User: The target is a SUI1 domain-containing protein from Mesangiospermae: MSGLDDQIPTAFDPFADANADDSGAGSKEYVHIRVQQRNGRKSLTTVQGLKKEFSYNKILKDVKKEFCCNGTVVQDPELGQVIQLQGDQRKNVSTFLVQAGIVKKDHIKIHGF
The starting design is a 63-residue minibinder: GPREEMIDILEDILFDLLVRLIDVEDELEDAGGDSPALIREIEYLERNIKFVQRMIRRLRRQQ

This is the structural model for those sequences.
Amino acid sequence: MSGLDDQIPTAFDPFADANADDSGAGSKEYVHIRVQQRNGRKSLTTVQGLKKEFSYNKILKDVKKEFCCNGTVVQDPELGQVIQLQGDQRKNVSTFLVQAGIVKKDHIKIHGF
Amino acid sequence: GPREEMIDILEDILFDLLVRLIDVEDELEDAGGDSPALIREIEYLERNIKFVQRMIRRLRRQQ
């Protein structure tokens, strides 16, 4: 039986704030990196879950300079600050975060494929 | 179903808003951060992004 589970998008989503299950409630311990592409347009890479004490704007500035990409910090009502990068930057940003000592490699979850 | 289709439409809109926000912020940086027109466009985009995020969340919560 393939899953008839209409929760599939929700199960990967930290929006399960009231559910308190592992798919949502534990996302603060992990940095989630996702890529999306819609309508044949450029891709966007999303980085969420960085610790609050880090300067997201400084991280963004460094990533933009190192990988020659554009991006922004967006405030999400549920997730807090989220970094958005143009292009598929999943490998680039994950490598940067680990090398800079911002996140341990086993605390990064890469999604989107 | 109609709800999933609406969420997909909203996600397309959100994607376009985010791409545009990134482009406008880059343009503002190139202008030295001193463009009232670009600043107003960024504010408009940020308001619409927040609104679309709320709509998507509301529709998903009904699941």
Where do they meet?

Model: The binder's first helix lies across target strands bearing Arg38, Lys42, Leu44, Thr72 and Gln86, while its second helix reaches a loop at Pro77 and Glu78. All structures and outcomes here are model predictions, untested by experiment. Each variant is compared with the reference, the best design so far.

User: What does p.Ile22Gly do?

Model: It comes out far behind in the prediction. The binder's Ile22 rests against the target's Asn70, Gly71, Thr72 and Gln86, and with glycine no reliable complex emerges. Removing the side chain probably empties that space and loosens the helix.

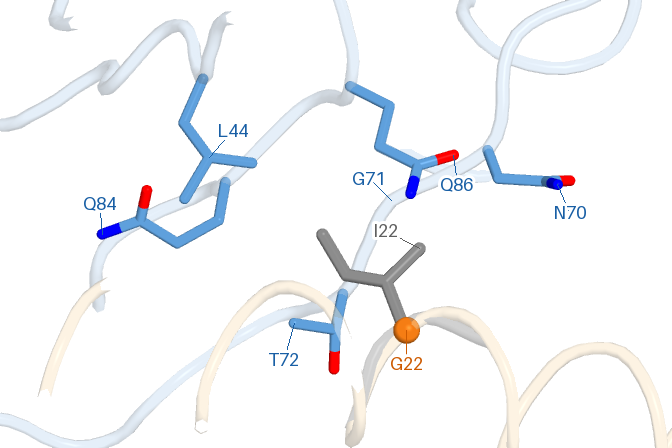
Here p.Ile22Gly is overlaid near target Asn70, Thr72 and Gln86, with the old side chain gray, the new residue orange and target residues blue. These views use one predicted model apiece and draw its polar contacts as dashes; the text counts only contacts that most of the models share.

User: And p.Phe15Lys?

Model: This variant falls far behind. In the first helix, Phe15 nestles among the target's Gln36, Gln37, Arg38, Lys42, Ser43 and Leu44, whereas the lysine version cannot be placed with confidence. A flexible, positive chain seems a poor substitute for a ring between positive neighbors.

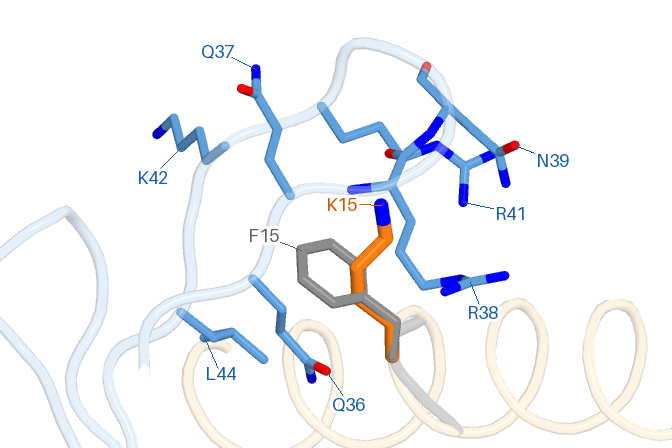
The p.Phe15Lys edit is overlaid near target Arg38, Lys42 and Leu44.

User: What about p.Glu11Trp, p.Asp12Phe and p.Asp16Glu together?

Model: They come out far behind, with no dependable binding arrangement. The binder's Glu11 and Asp12 form salt bridges with target Arg38, and Asp16 with target Arg41. Losing negative charge beside Arg38 may be costly, but no single edit can be blamed.

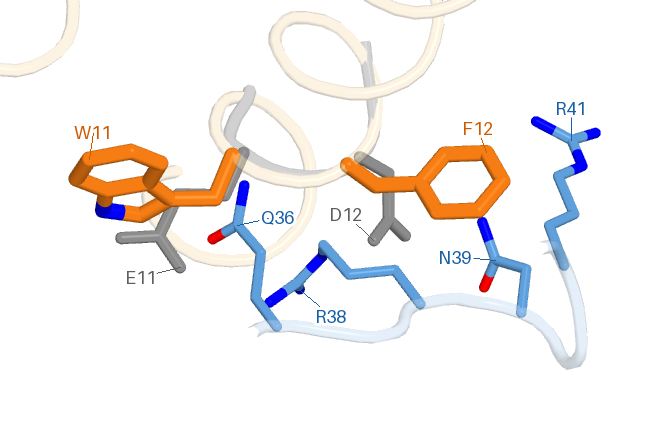
The p.Asp12Phe and p.Glu11Trp edits are overlaid near target Arg38 and Arg41.

User: How does p.Val19Trp fare?

Model: It comes out far ahead in the prediction and becomes the reference. Binder Val19 touches only target Leu44, while tryptophan also reaches Lys42 and Gln86. The broad ring plausibly buries more surface, outweighing the loss of binder Asp8's bonds to Arg38 and Phe15's contact with Gln37.

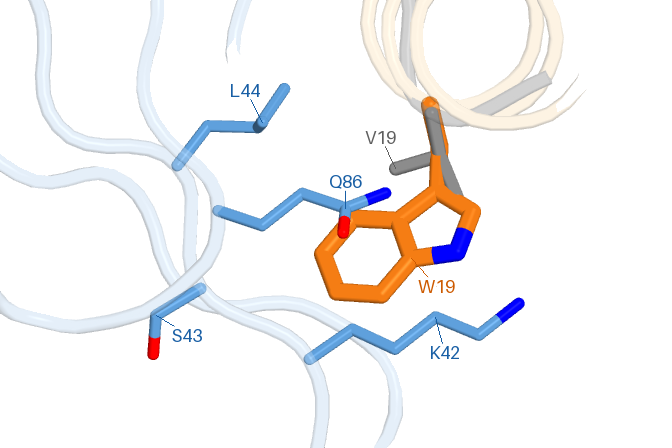
The p.Val19Trp edit appears with target Lys42, Ser43, Leu44 and Gln86.

User: What happens with p.Glu11Tyr, p.Phe15Gln and p.Arg57Val?

Model: The variant lands far behind, and the binder sits differently. Its Tyr11 meets target Pro14, where glutamate grazed Arg38. Gln15 hydrogen-bonds to the Lys42 backbone and touches Leu44, but gives up the ring's other contacts. Val57 still touches Glu78, without arginine's salt bridges to it and Asp76. Losing the ring is a plausible cause, though not an isolated one.

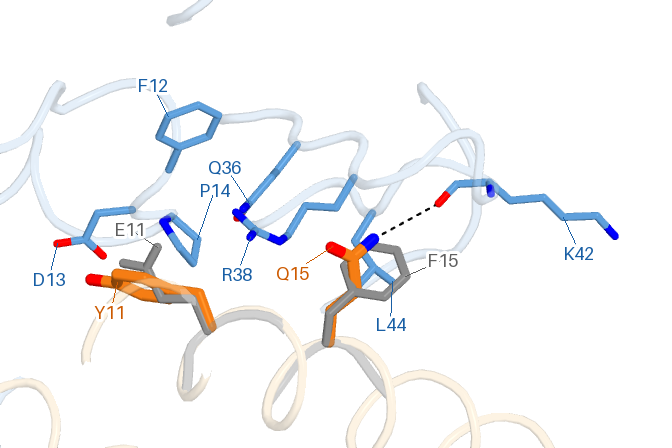
The p.Phe15Gln and p.Glu11Tyr edits are overlaid near target Pro14, Arg38, Lys42 and Leu44.

User: And p.Asp12Asn with p.Leu18Tyr and p.Leu21Ala?

Model: The prediction puts them far behind. Binder Asn12 trades a salt bridge to target Arg38 for a hydrogen bond. Tyr18 keeps leucine's neighbors, target Leu44, Val74 and Gln84, while Ala21 loses a light touch on Thr72 and Val74. Lost charge, crowding or thinner packing could each contribute.

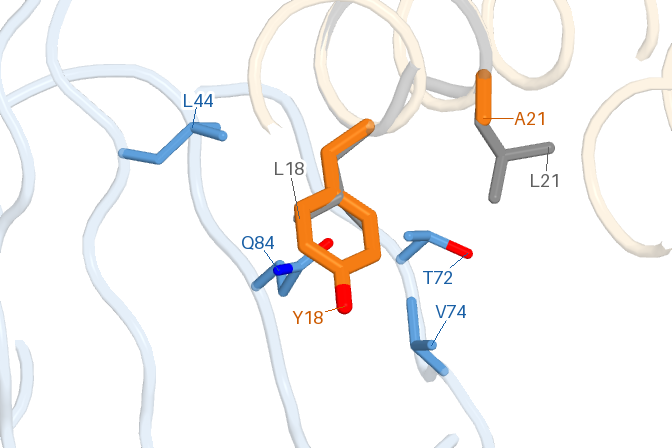
The p.Leu18Tyr and p.Leu21Ala edits appear with target Leu44, Thr72, Val74 and Gln84.

User: What about p.Arg60Lys?

Model: It comes out about level, so the reference stays. Neither side chain at this second-helix position makes lasting contact with the target, and the positive charge is preserved.

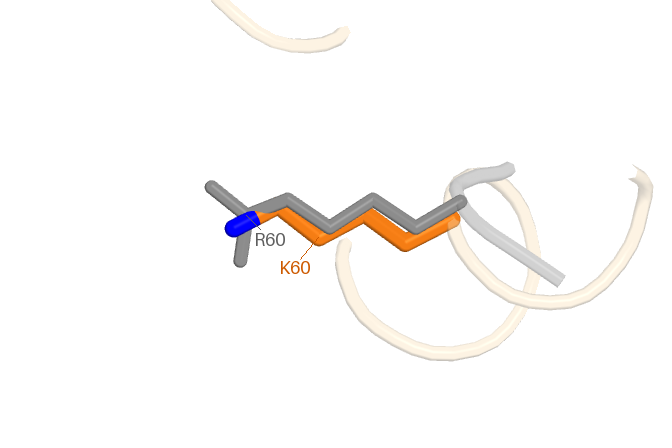
The p.Arg60Lys edit is shown with no target residue close enough to draw.

User: How does p.Asp23Glu compare?

Model: It finishes roughly even and is not kept. Binder Asp23 hydrogen-bonds to target Gln86, which the longer glutamate only brushes, and binder Ile22 loses a contact with Gln84. That hydrogen bond appears dispensable.

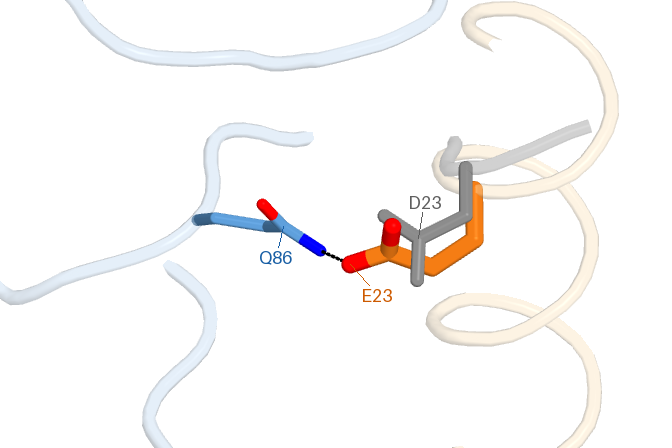
The p.Asp23Glu edit appears with target Gln86.

User: What does p.Arg57Tyr do?

Model: It comes out ahead and becomes the reference. In the second helix, tyrosine lies against target Glu78, giving up arginine's salt bridges to Asp76 and Glu78. Binder Arg61 also loses its bridge to Glu78, while Gln53 gains contact with Pro77. Exposed salt bridges often contribute little, so a snugger fit against this loop may be worth more.

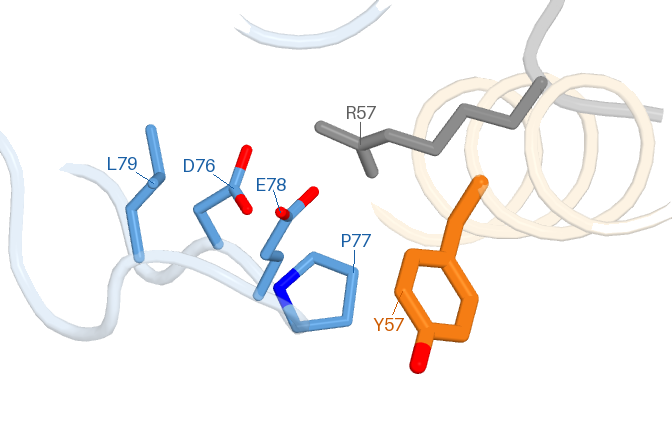
The p.Arg57Tyr edit appears with target Asp76, Pro77, Glu78 and Leu79.

User: And p.Trp19Glu?

Model: That leaves the design far behind, with its placement uncertain. In the reference, binder Trp19 covers target Lys42, Ser43, Leu44 and Gln86. Glutamate could in principle pair with the lysine, but it probably cannot replace the ring's broad cover over Leu44.

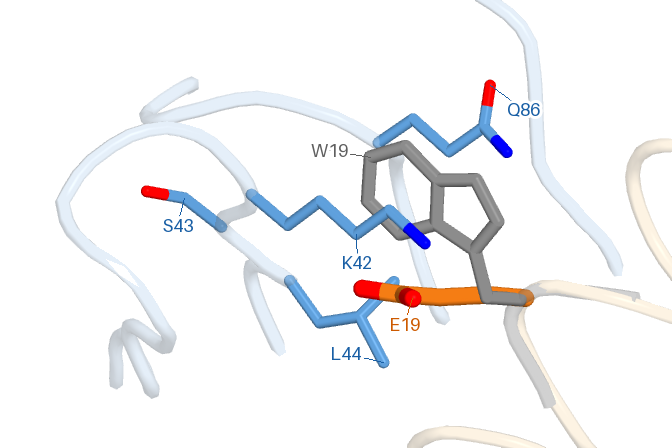
The p.Trp19Glu edit is overlaid near target Lys42, Ser43, Leu44 and Gln86.

User: What about p.Glu46Gln?

Model: The prediction is essentially unchanged, as is the reference. This second-helix position stays clear of the target with either residue, which may be why removing its charge matters little.

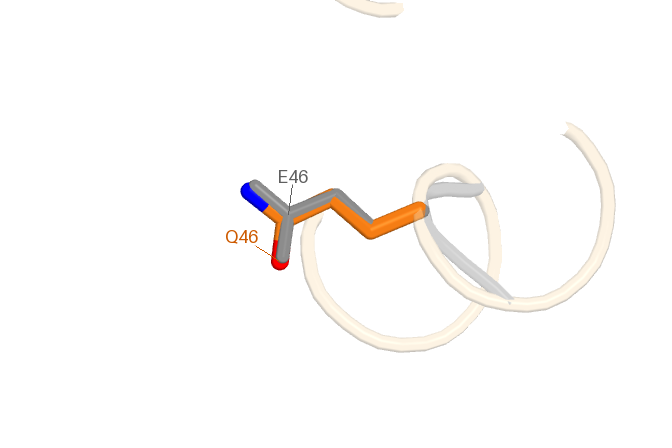
The p.Glu46Gln edit is shown without any nearby target residue.

User: How do p.Asp26Ala, p.Asp30Arg and p.Lys50Ala fare together?

Model: They come out ahead, and all are carried into the new reference. Binder Asp26 leans on target Asn70, which alanine merely skims, and positions 30 and 50 have no consistent target contact before or after. The contacts do not explain the gain. Alanine and arginine favor helices more than aspartate does, which might help, but no edit can be singled out.

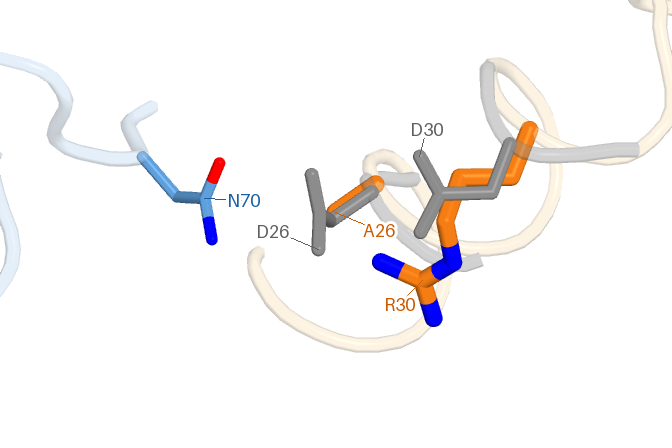
The p.Asp26Ala and p.Asp30Arg edits appear with target Asn70.

User: And p.Arg61His?

Model: It is about level with the reference, which stands. Binder Arg61 no longer engages the target at this stage, and histidine only grazes target Glu78, apparently too lightly to matter.

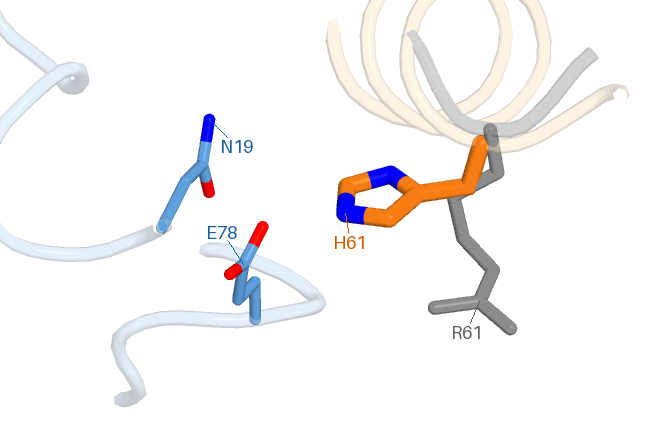
The p.Arg61His edit is overlaid near target Asn19 and Glu78.

User: What happens with p.Ile22Val?

Model: It comes out behind. The binder's valine keeps target Asn70, Gly71, Thr72 and Gln86, but loses isoleucine's contact with Gln84. Being one carbon smaller, it probably fills the space less completely.

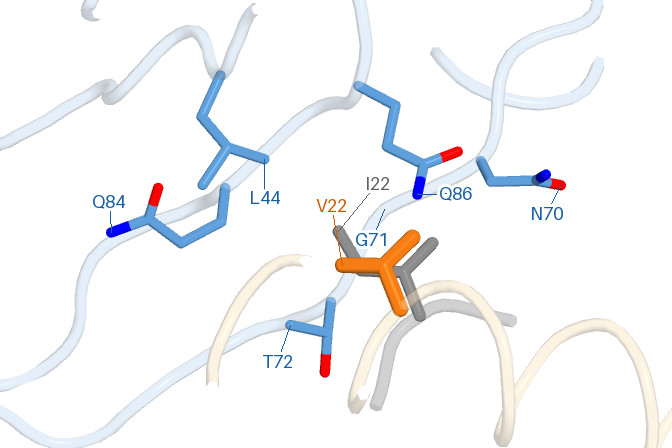
The p.Ile22Val edit appears with target Asn70, Thr72, Gln84 and Gln86.

User: What about p.Phe15Trp?

Model: The prediction places it behind the reference. Tryptophan retains phenylalanine's target neighbors and adds a hydrogen bond to the Gln36 backbone, yet binder Trp19 loses contact with Ser43. The larger ring may disturb the fit of that neighboring tryptophan, so an extra bond need not mean a better design.

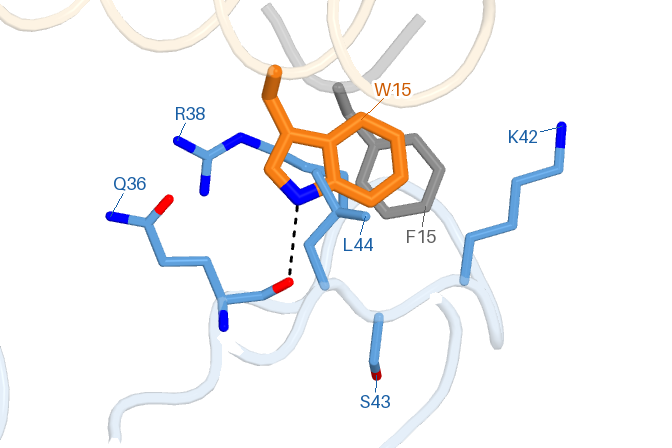
The p.Phe15Trp edit appears with target Gln36, Arg38, Lys42, Ser43 and Leu44.

User: And p.Ile22Tyr?

Model: This variant trails far behind. Binder Ile22 fits between the target's Asn70 to Thr72 stretch and Gln84 and Gln86, but tyrosine yields no trustworthy complex. Taken with glycine and valine, this suggests a space that needs filling but has no room for a long aromatic side chain.

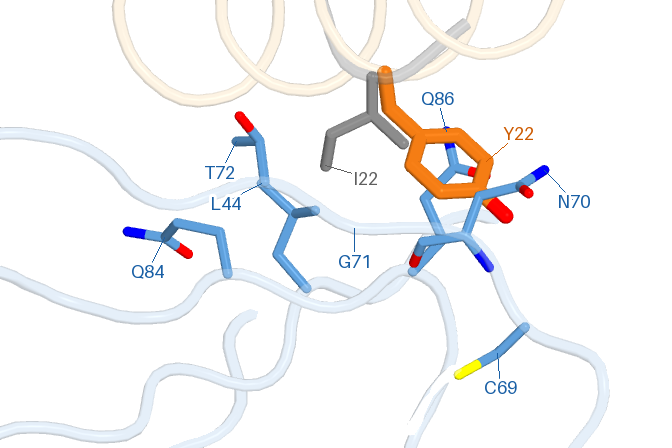
The p.Ile22Tyr edit is overlaid near target Asn70, Thr72, Gln84 and Gln86.

User: What do p.Trp19Val, p.Arg20Glu and p.Asn48Glu do?

Model: They come out far behind, and the binder moves on the target. Its Val19 touches Lys42 and Leu44 but misses Ser43 and Gln86, while positions 20 and 48 remain out of contact. Binder Leu21 gains contact with Thr72, and Asp23 a salt bridge to Lys42. Losing tryptophan is the likeliest cause, given the earlier edits there, though the added glutamates may contribute.

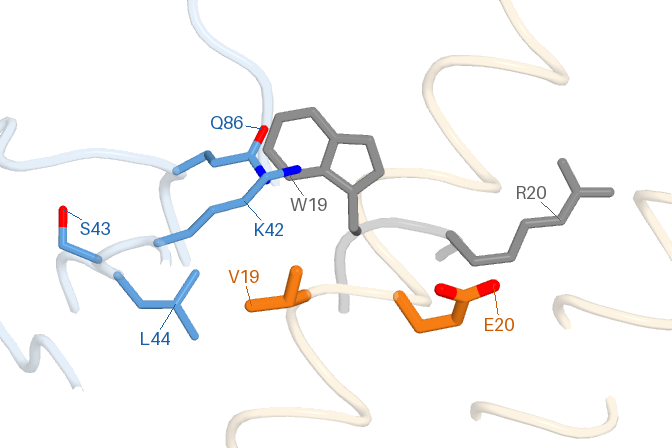
The p.Trp19Val and p.Arg20Glu edits appear with target Lys42, Ser43, Leu44 and Gln86.

User: Which design is best overall?

Model: The one carrying p.Val19Trp, p.Arg57Tyr, p.Asp26Ala, p.Asp30Arg and p.Lys50Ala comes out far ahead of the start, with a confidently predicted interface.
Its sequence is: GPREEMIDILEDILFDLLWRLIDVEAELERAGGDSPALIREIEYLERNIAFVQRMIYRLRRQQ

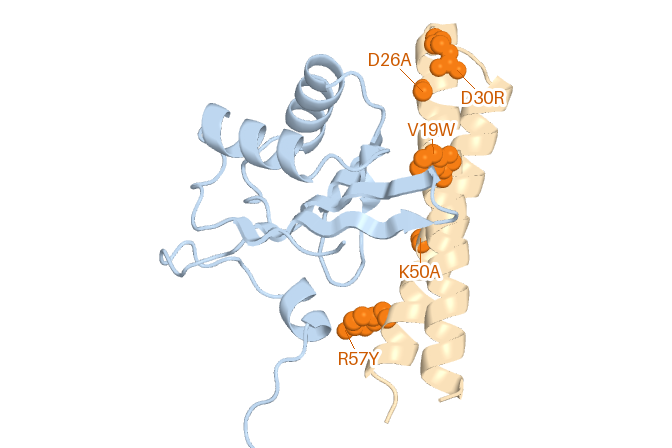
The whole final complex shows the target in pale blue and the binder in pale orange, with side chains that differ from the start as orange spheres.

User: What does this target want from a binder?

Model: The predictions favor a nonpolar helix face across the strands around target Leu44. On the binder, that means phenylalanine at 15 between Arg38 and Lys42, tryptophan at 19 reaching toward Gln86, and isoleucine at 22 beside Gly71 and Thr72. Leu18 completes this face, though it is never varied alone. On the second helix, tyrosine at 57 is favored over arginine against Glu78.

Polar contacts surround that core: binder Asp12 with Arg38, Glu25 with Thr72, Glu29 with Lys64, and Gln53 with Gln75 and Asp76. Their individual worth is unresolved. Binder positions 23, 46, 60 and 61 tolerate the substitutions tried.

The predictions argue against lysine or a larger ring at 15, a small or acidic residue at 19, and either shrinking position 22 or giving it a bulky ring. At this site, side chains that fit closely appear to matter more than extra polar bonds.